The target is a DUF4873 domain-containing protein from Mycobacteriales.

Target sequence: MSTPADDAHFHDDPHEESDYIGPATIIVRGTEIEVDVELRGYREPIDGIFRWIGRAQPNAELAEIVGDLQRMPAVIRTPHSSREGHVGDVDFWGRYRVIGKSTPPFKVATELADVEAAE

Starting minibinder sequence: SSYKRYLSLKKKAIAIGEAMKEKFSGLSPEEILKKARKQLRSEIEFEQGIPEKQKKELFKILEEVVKANN

In silico complex, binder last:
């Protein structure tokens, strides 16, 4: 069964700008919701703080809890790790914005293999 | 690269405009454009680091797509 993401063009080139694409669990208001996410990290040059932003693919259970809220505290868990952040700001396609600071819930280019590939 | 991100956003601006025209075919072009602009801003934020000149071009493209055939 096709999903809106399959018929929507938002998945056309995620690998170059995204650090993680795959399943995650978003824990919000004590409810664990499994949803696919696309996450991207960015280190702010001025203050050196690593930030991460992402999109949770459309999910009815997530929409039921978060609704139209701009920011709701959440835990974003991937196979790599779990990190605190916020979820909200649903877009037209039903994707929720995910944000966080400092350590992200995914592997960053600090592994030797990642550093070697970046050279 | 910055140019590669711009090209990706250009494709998204066109796709956003066309998808919203189809889904919201009962709304005026201006109402559709308001929704489309909000979505494009979200895409630009996600990409980060897009120069102002390129942002203006992206919104112009979106407007042209939404207003085509009107």
């Amino acid at each position: 069964m096709s999903t809106p993401a399959d018929d929507a063009h938002f998945h056309d080139d995620p690998h170059e700008e995204s650090d993680y694409i795959g399943p995650a669990t978003i824990i919000v208001r004590g409810t664990e919701i499994e949803v696919d996410v696309e996450l991207r990290g960015y280190r702010e040059p001025i203050d050196g703080i690593f930030r991460w932003i992402g999109r949770a693919q459309p999910n009815a259970e997530l929409a039921e809890i978060v609704g139209d809220l701009q920011r709701m505290p959440a835990v974003i868990r991937t196979p790599h790790s779990s990190r605190e952040g916020h979820v909200g700001d649903v877009d037209f396609w039903g994707r929720y914005r995910v944000i966080g600071k400092s350590t992200p819930p995914f592997k960053v280019a600090t592994e030797l293999a990642d550093v070697e590939a970046a050279e | 690269s910055s140019y590669k991100r711009y090209l990706s956003l250009k494709k998204k601006a066109i796709a956003i405009g066309e998808a919203m025209k189809e889904k919201f075919s009962g709304l005026s072009p201006e109402e559709i454009l308001k929704k489309a602009r909000k979505q494009l801003r979200s895409e630009i934020e996600f990409e980060q680091g897009i120069p102002e000149k390129q942002k203006k071009e992206l919104f112009k493209i979106l407007e042209e797509v939404v207003k085509a055939n009107n």

All structures and effects on binding described here are computed predictions, not laboratory measurements.

## Variant 1

What happens when the binder takes A15T and K23F in helix 1 and Q39M in helix 2?

The modelled interface deteriorates sharply, leaving no reliable binding pose. In the starting binder, Ala15 has no steady contact, Lys23 rests against target Phe92, and Gln39 hydrogen-bonds to target Asp91 and the Phe92 backbone. Methionine lacks glutamine's polar amide, which may matter, but the three effects cannot be separated.

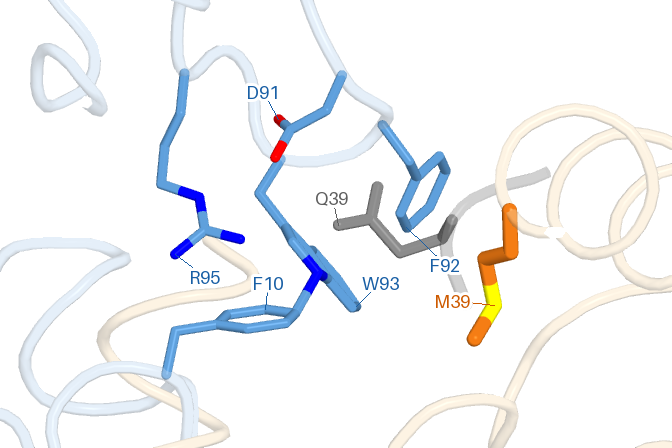
Q39M is overlaid on the earlier pose near target Asp91, Phe92 and Trp93, with the old side chain gray, the new one orange and target residues blue. Here and below, any dashes link polar atoms that lie close in one sampled model; the text goes by what most predictions agree on, which may be fewer bonds.

## Variant 2

How does the binder fare with F24M in a loop and E43Q and E47Q in helix 2?

This set is predicted to impair binding severely, and the binder's placement becomes uncertain. Its Phe24 originally touches target Phe92, while Glu47 lies near target Glu17 and Arg40. Binder Glu43 forms salt bridges with target Arg55 and Arg95, so neutralizing it is a plausible cause.

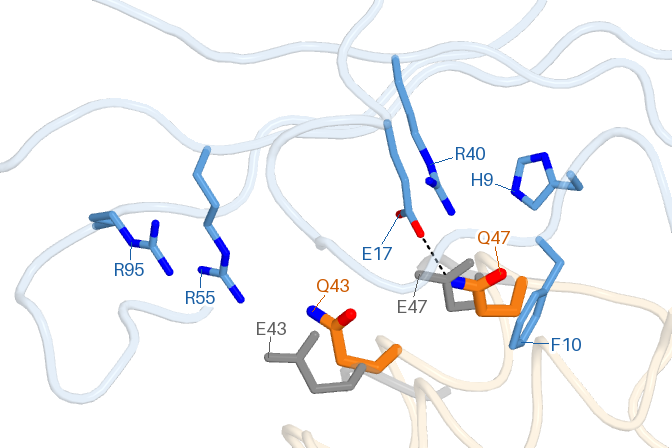
E43Q and E47Q are shown with target Glu17, Arg40, Arg55 and Arg95.

## Variant 3

What follows from M20F in helix 1 with S42F and F46S in helix 2?

The combination is computed to be highly unfavorable, with no convincing complex. In the running best, Met20 contacts target Phe92 and Ser42 grazes target Arg55. Binder Phe46 lies across target Glu38, Arg40, Ile53, Gly54 and Arg55. Serine cannot cover that strand surface, making F46S a likely contributor, though it is not tested alone.

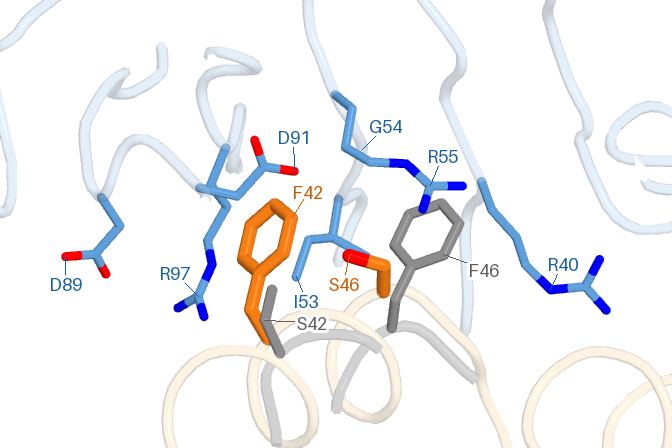
F46S and S42F appear beside target Arg40, Ile53, Gly54 and Arg55.

## Variant 4

What is the effect of K12R in helix 1 plus Q39M and S42P in helix 2?

Predicted binding is greatly impaired, and no dependable pose emerges. K12R keeps a positive charge at a position close to target Arg55, and Q39M again removes the amide that bonds to target Asp91. Proline may also distort the binder's helix. Any of these could contribute.

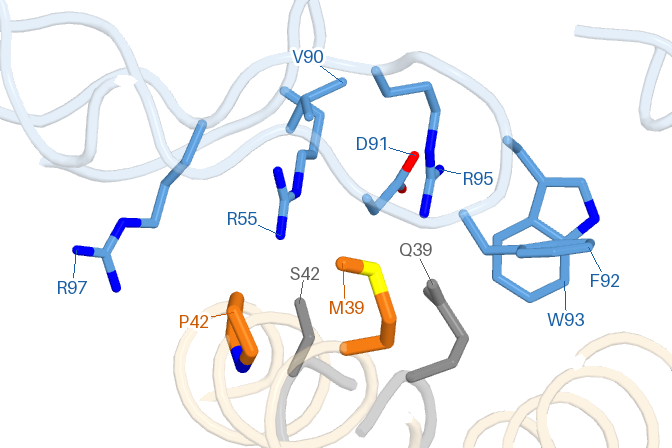
Q39M and S42P are drawn with target Arg55, Asp91 and Phe92.

## Variant 5

How do A19D in helix 1 and E47L in helix 2 affect the complex?

The modelled interface deteriorates, although the binder stays docked. Binder Leu47 replaces a like-charge approach to target Glu17 with packing and keeps the backbone hydrogen bond to target Arg40. Binder Asp19 brushes target Phe92 and Trp93, where alanine only grazes Trp93, and a charge may suit those rings poorly. Binder Glu45 also loses its packing against target Ile53.

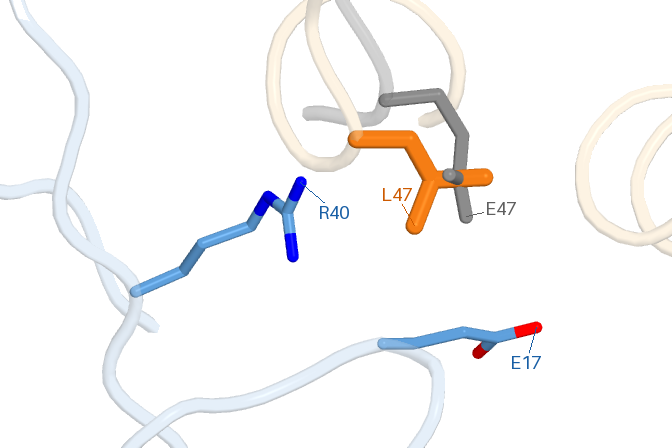
E47L is shown beside target Glu17 and Arg40.

## Variant 6

What comes of combining the loop substitution F24M with S42T and E45K in helix 2?

Together they are computed to be strongly unfavorable, leaving the pose unresolved. Binder Glu45 originally leans on target Ile53 and forms a salt bridge with target Arg97. Lysine would probably repel that arginine, although the binder's changes beside target Phe92 and Arg55 may share the blame.

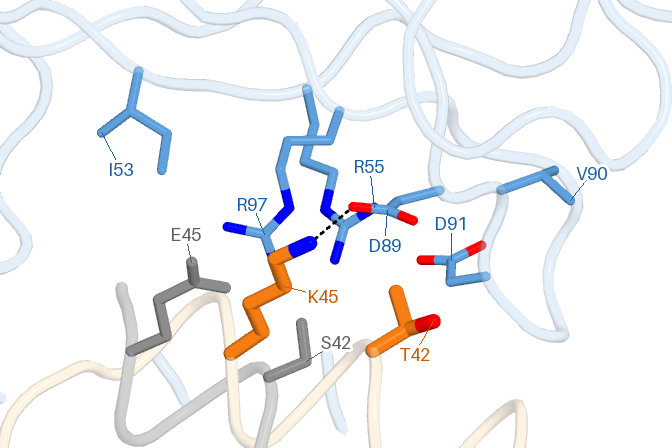
E45K and S42T appear with target Ile53, Arg55 and Arg97.

## Variant 7

What does R5F, in helix 1, do on its own?

It is predicted to impair binding severely, and the binder cannot be placed reliably. Binder Arg5 lies against target Glu17, though also near the positive target Arg40. Phenylalanine removes that like-charge pairing, so the result suggests that a positive side chain beside Glu17 matters more.

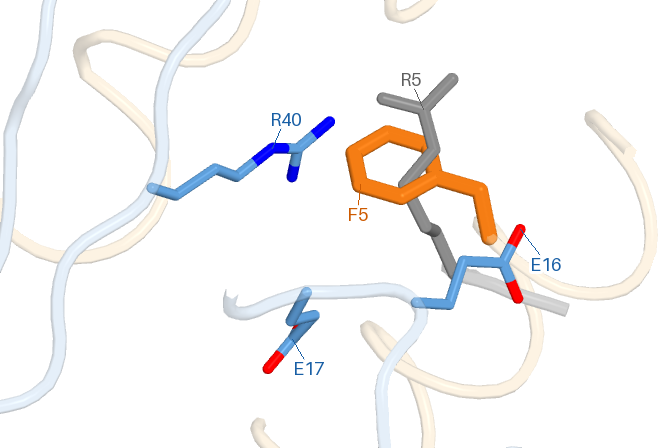
R5F is drawn near target Glu16, Glu17 and Arg40.

## Variant 8

How does the design respond to E45G in helix 2?

The modelled interface deteriorates greatly, with no trustworthy pose. Glycine has no side chain to meet target Ile53 or pair with target Arg97, and it tends to loosen helices. Either effect could explain the value of binder Glu45.

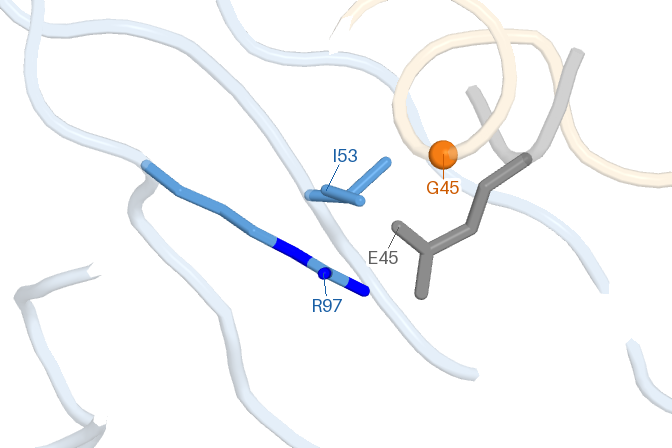
E45G is shown with target Ile53 and Arg97.

## Variant 9

What results from pairing M20Q in helix 1 with E45K in helix 2?

The pair is computed to be very unfavorable, and docking becomes uncertain. M20Q makes a nonpolar contact with target Phe92 polar, while E45K reverses the charge facing target Arg97. This fits a need for an acid at binder position 45 without isolating it.

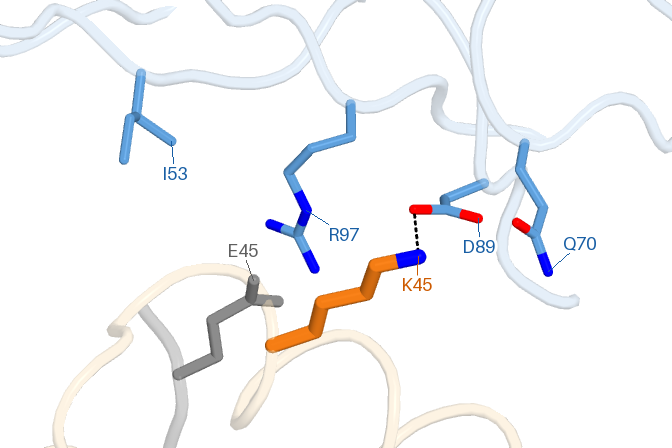
E45K appears near target Ile53, Asp89 and Arg97.

## Variant 10

What happens with K4A and K12Q, both in helix 1?

They are predicted to improve binding, and both enter the running best. The binder gives up Lys4's salt bridge with target Glu16 and Lys12's like-charge approach to target Arg55, and neither replacement makes steady contact. Elsewhere, binder Arg5 gains a salt bridge with target Glu17, while Gln39 stops packing against target Trp93. Reduced repulsion and the new bridge may outweigh the losses, but neither substitution can be credited alone.

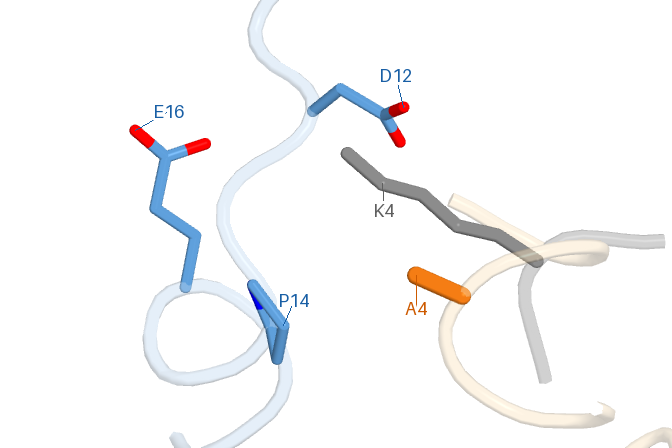
K4A is drawn with target Asp12, Pro14 and Glu16.

## Variant 11

How does R5L in helix 1 affect this running best?

The modelled interface deteriorates drastically, and no credible pose remains. Leucine suits a helix but cannot reproduce binder Arg5's salt bridge with target Glu17. Together with R5F, this suggests that hydrophobic bulk cannot stand in for the charge.

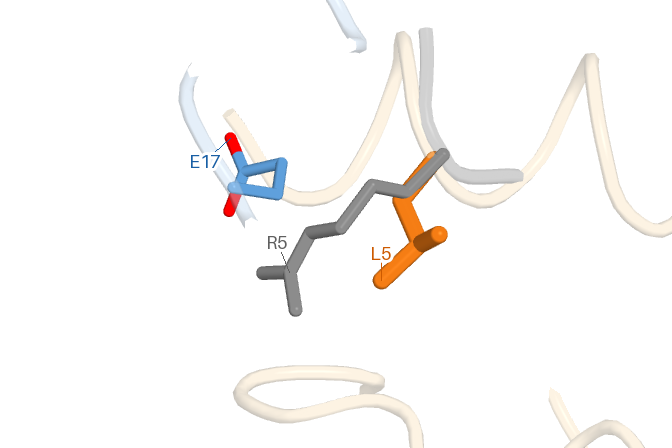
R5L is overlaid on the earlier pose beside target Glu17.

## Variant 12

What is the outcome of M20E in helix 1?

It is computed to be highly unfavorable, leaving the binder without a clear placement. Binder Met20 offers a flexible, nonpolar surface to target Phe92. Glutamate would probably have to shed water there with no compensating positive partner.

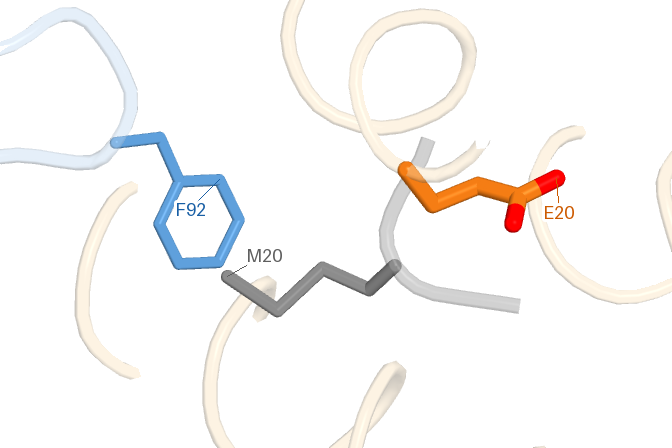
M20E is shown next to target Phe92.

## Variant 13

What do A15L in helix 1, F24Y in the loop and E43D in helix 2 do together?

The modelled interface improves, and all three are carried forward. Binder position 15 loses its faint touch on target Trp93, while Tyr24 preserves the aromatic contact with target Phe92. The shorter Asp43 keeps the salt bridges to target Arg55 and Arg95 and remains near the like-charged Asp91. Binder Glu45 loses its packing against target Ile53. These contacts do not explain the gain.

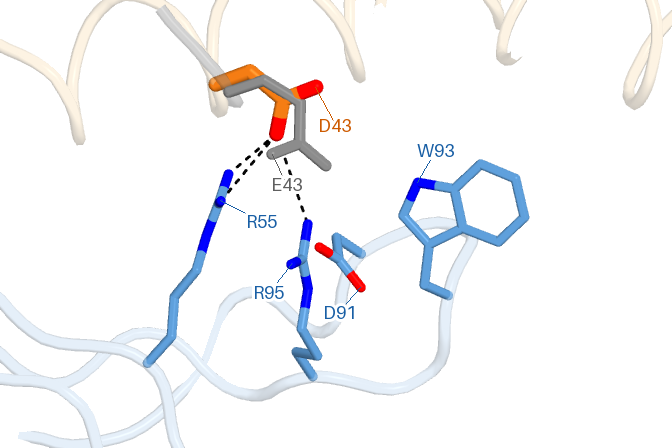
E43D appears among target Arg55, Asp91, Trp93 and Arg95.

## Variant 14

How does E47A in helix 2 turn out?

It is predicted to improve binding and joins the running best. Beforehand, binder Glu47 has a salt bridge with target Arg40 but sits near the negative target Glu17. Alanine only grazes Arg40, yet binder Phe46 gains a backbone hydrogen bond to that arginine, and Glu45 again meets target Ile53. Removing charge and bulk may let the helix settle better. Earlier neutral replacements here come with other substitutions, which could mask any benefit.

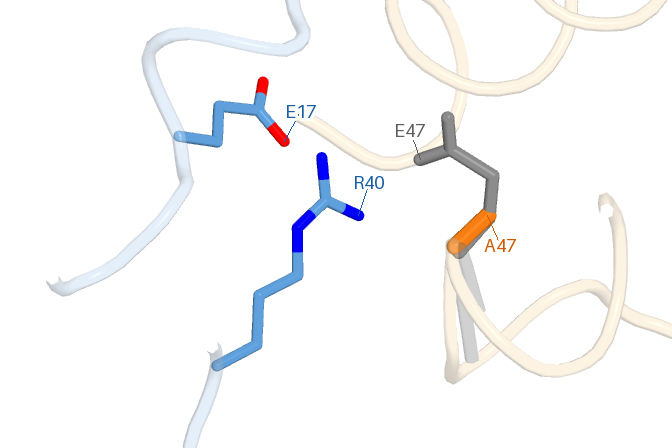
E47A is drawn beside target Glu17 and Arg40.

## Variant 15

What follows from K23H in helix 1?

Predicted binding is heavily impaired, with no well-defined complex. Binder Lys23 rests against target Phe92, and its long, positive side chain is well suited to an aromatic face. Histidine is shorter and mostly neutral, so it may be unable to make the same contact.

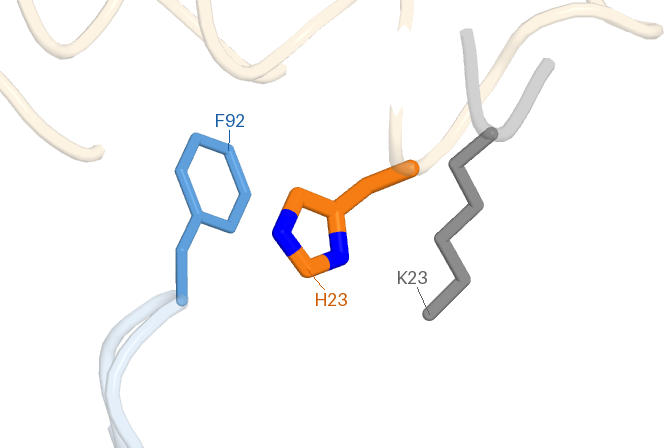
K23H is shown with target Phe92.

## Variant 16

How does the binder fare with A19F in helix 1, F46N in helix 2 and Q48W in the following loop?

This set is computed to be strongly unfavorable, and the pose becomes unreliable. In the running best, Ala19 nestles against target Phe92 and Trp93, and Gln48 against target Tyr42. Large rings may crowd these sites, while asparagine lacks the broad surface that binder Phe46 lays on the target's strands. The individual effects remain unknown.

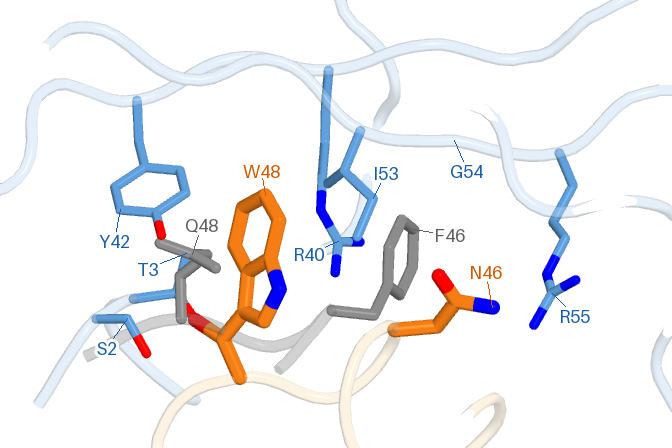
F46N and Q48W appear with target Arg40, Tyr42, Ile53 and Arg55.

## Variant 17

What is the effect of A4M and I16D in helix 1 with Y24I in the loop?

The modelled interface deteriorates severely, with no dependable docking. Beforehand, binder Ala4 has no steady contact, Ile16 skims target Trp93, and Tyr24 meets target Phe92. A charge at position 16 might disturb the binder's own packing, and Y24I removes an aromatic contact, but neither explanation is tested alone.

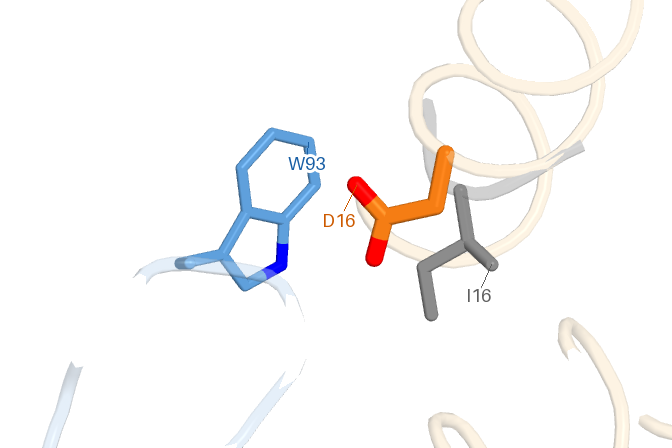
I16D is overlaid on the earlier pose near target Trp93.

## The resulting design

Variant 14 is the overall best, carrying K4A, K12Q, A15L, F24Y, E43D and E47A. It is predicted to bind far better than the starting design, and its interface is modelled with confidence.

Final sequence: SSYARYLSLKKQAILIGEAMKEKYSGLSPEEILKKARKQLRSDIEFAQGIPEKQKKELFKILEEVVKANN

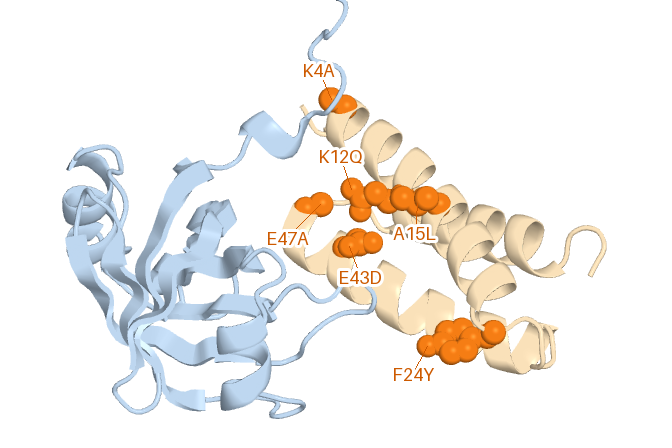
The whole final complex shows the target in pale blue, the binder in pale orange and side chains that differ from the start as orange spheres.

## What this target wants

The predictions favor a binder that covers two patches. On the target's strands, binder Phe46 supplies a broad ring over Ile53 and its neighbors, while Gln48 meets target Tyr42. Around the target's Phe92 loop, the favored binder has a small Ala19, nonpolar Met20, long Lys23 and aromatic residue 24, with Gln39 hydrogen-bonding to target Asp91 and the Phe92 backbone.

They also favor locally matched charges: binder Arg5 for target Glu17, an acid at 43 for target Arg55 and Arg95, and Glu45 for target Arg97. Binder Ser42 adds hydrogen bonding to Arg55. A small neutral side chain suits binder position 47, and a neutral one may suit position 12.

The clearest things to avoid, judging from single substitutions, are a hydrophobic residue at binder position 5, an acid at 20, histidine at 23 and glycine at 45. Replacing binder Phe46 or Gln39, neutralizing position 43 or reversing the charge at 45 also looks unfavorable in the models, though that evidence comes only from combined substitutions.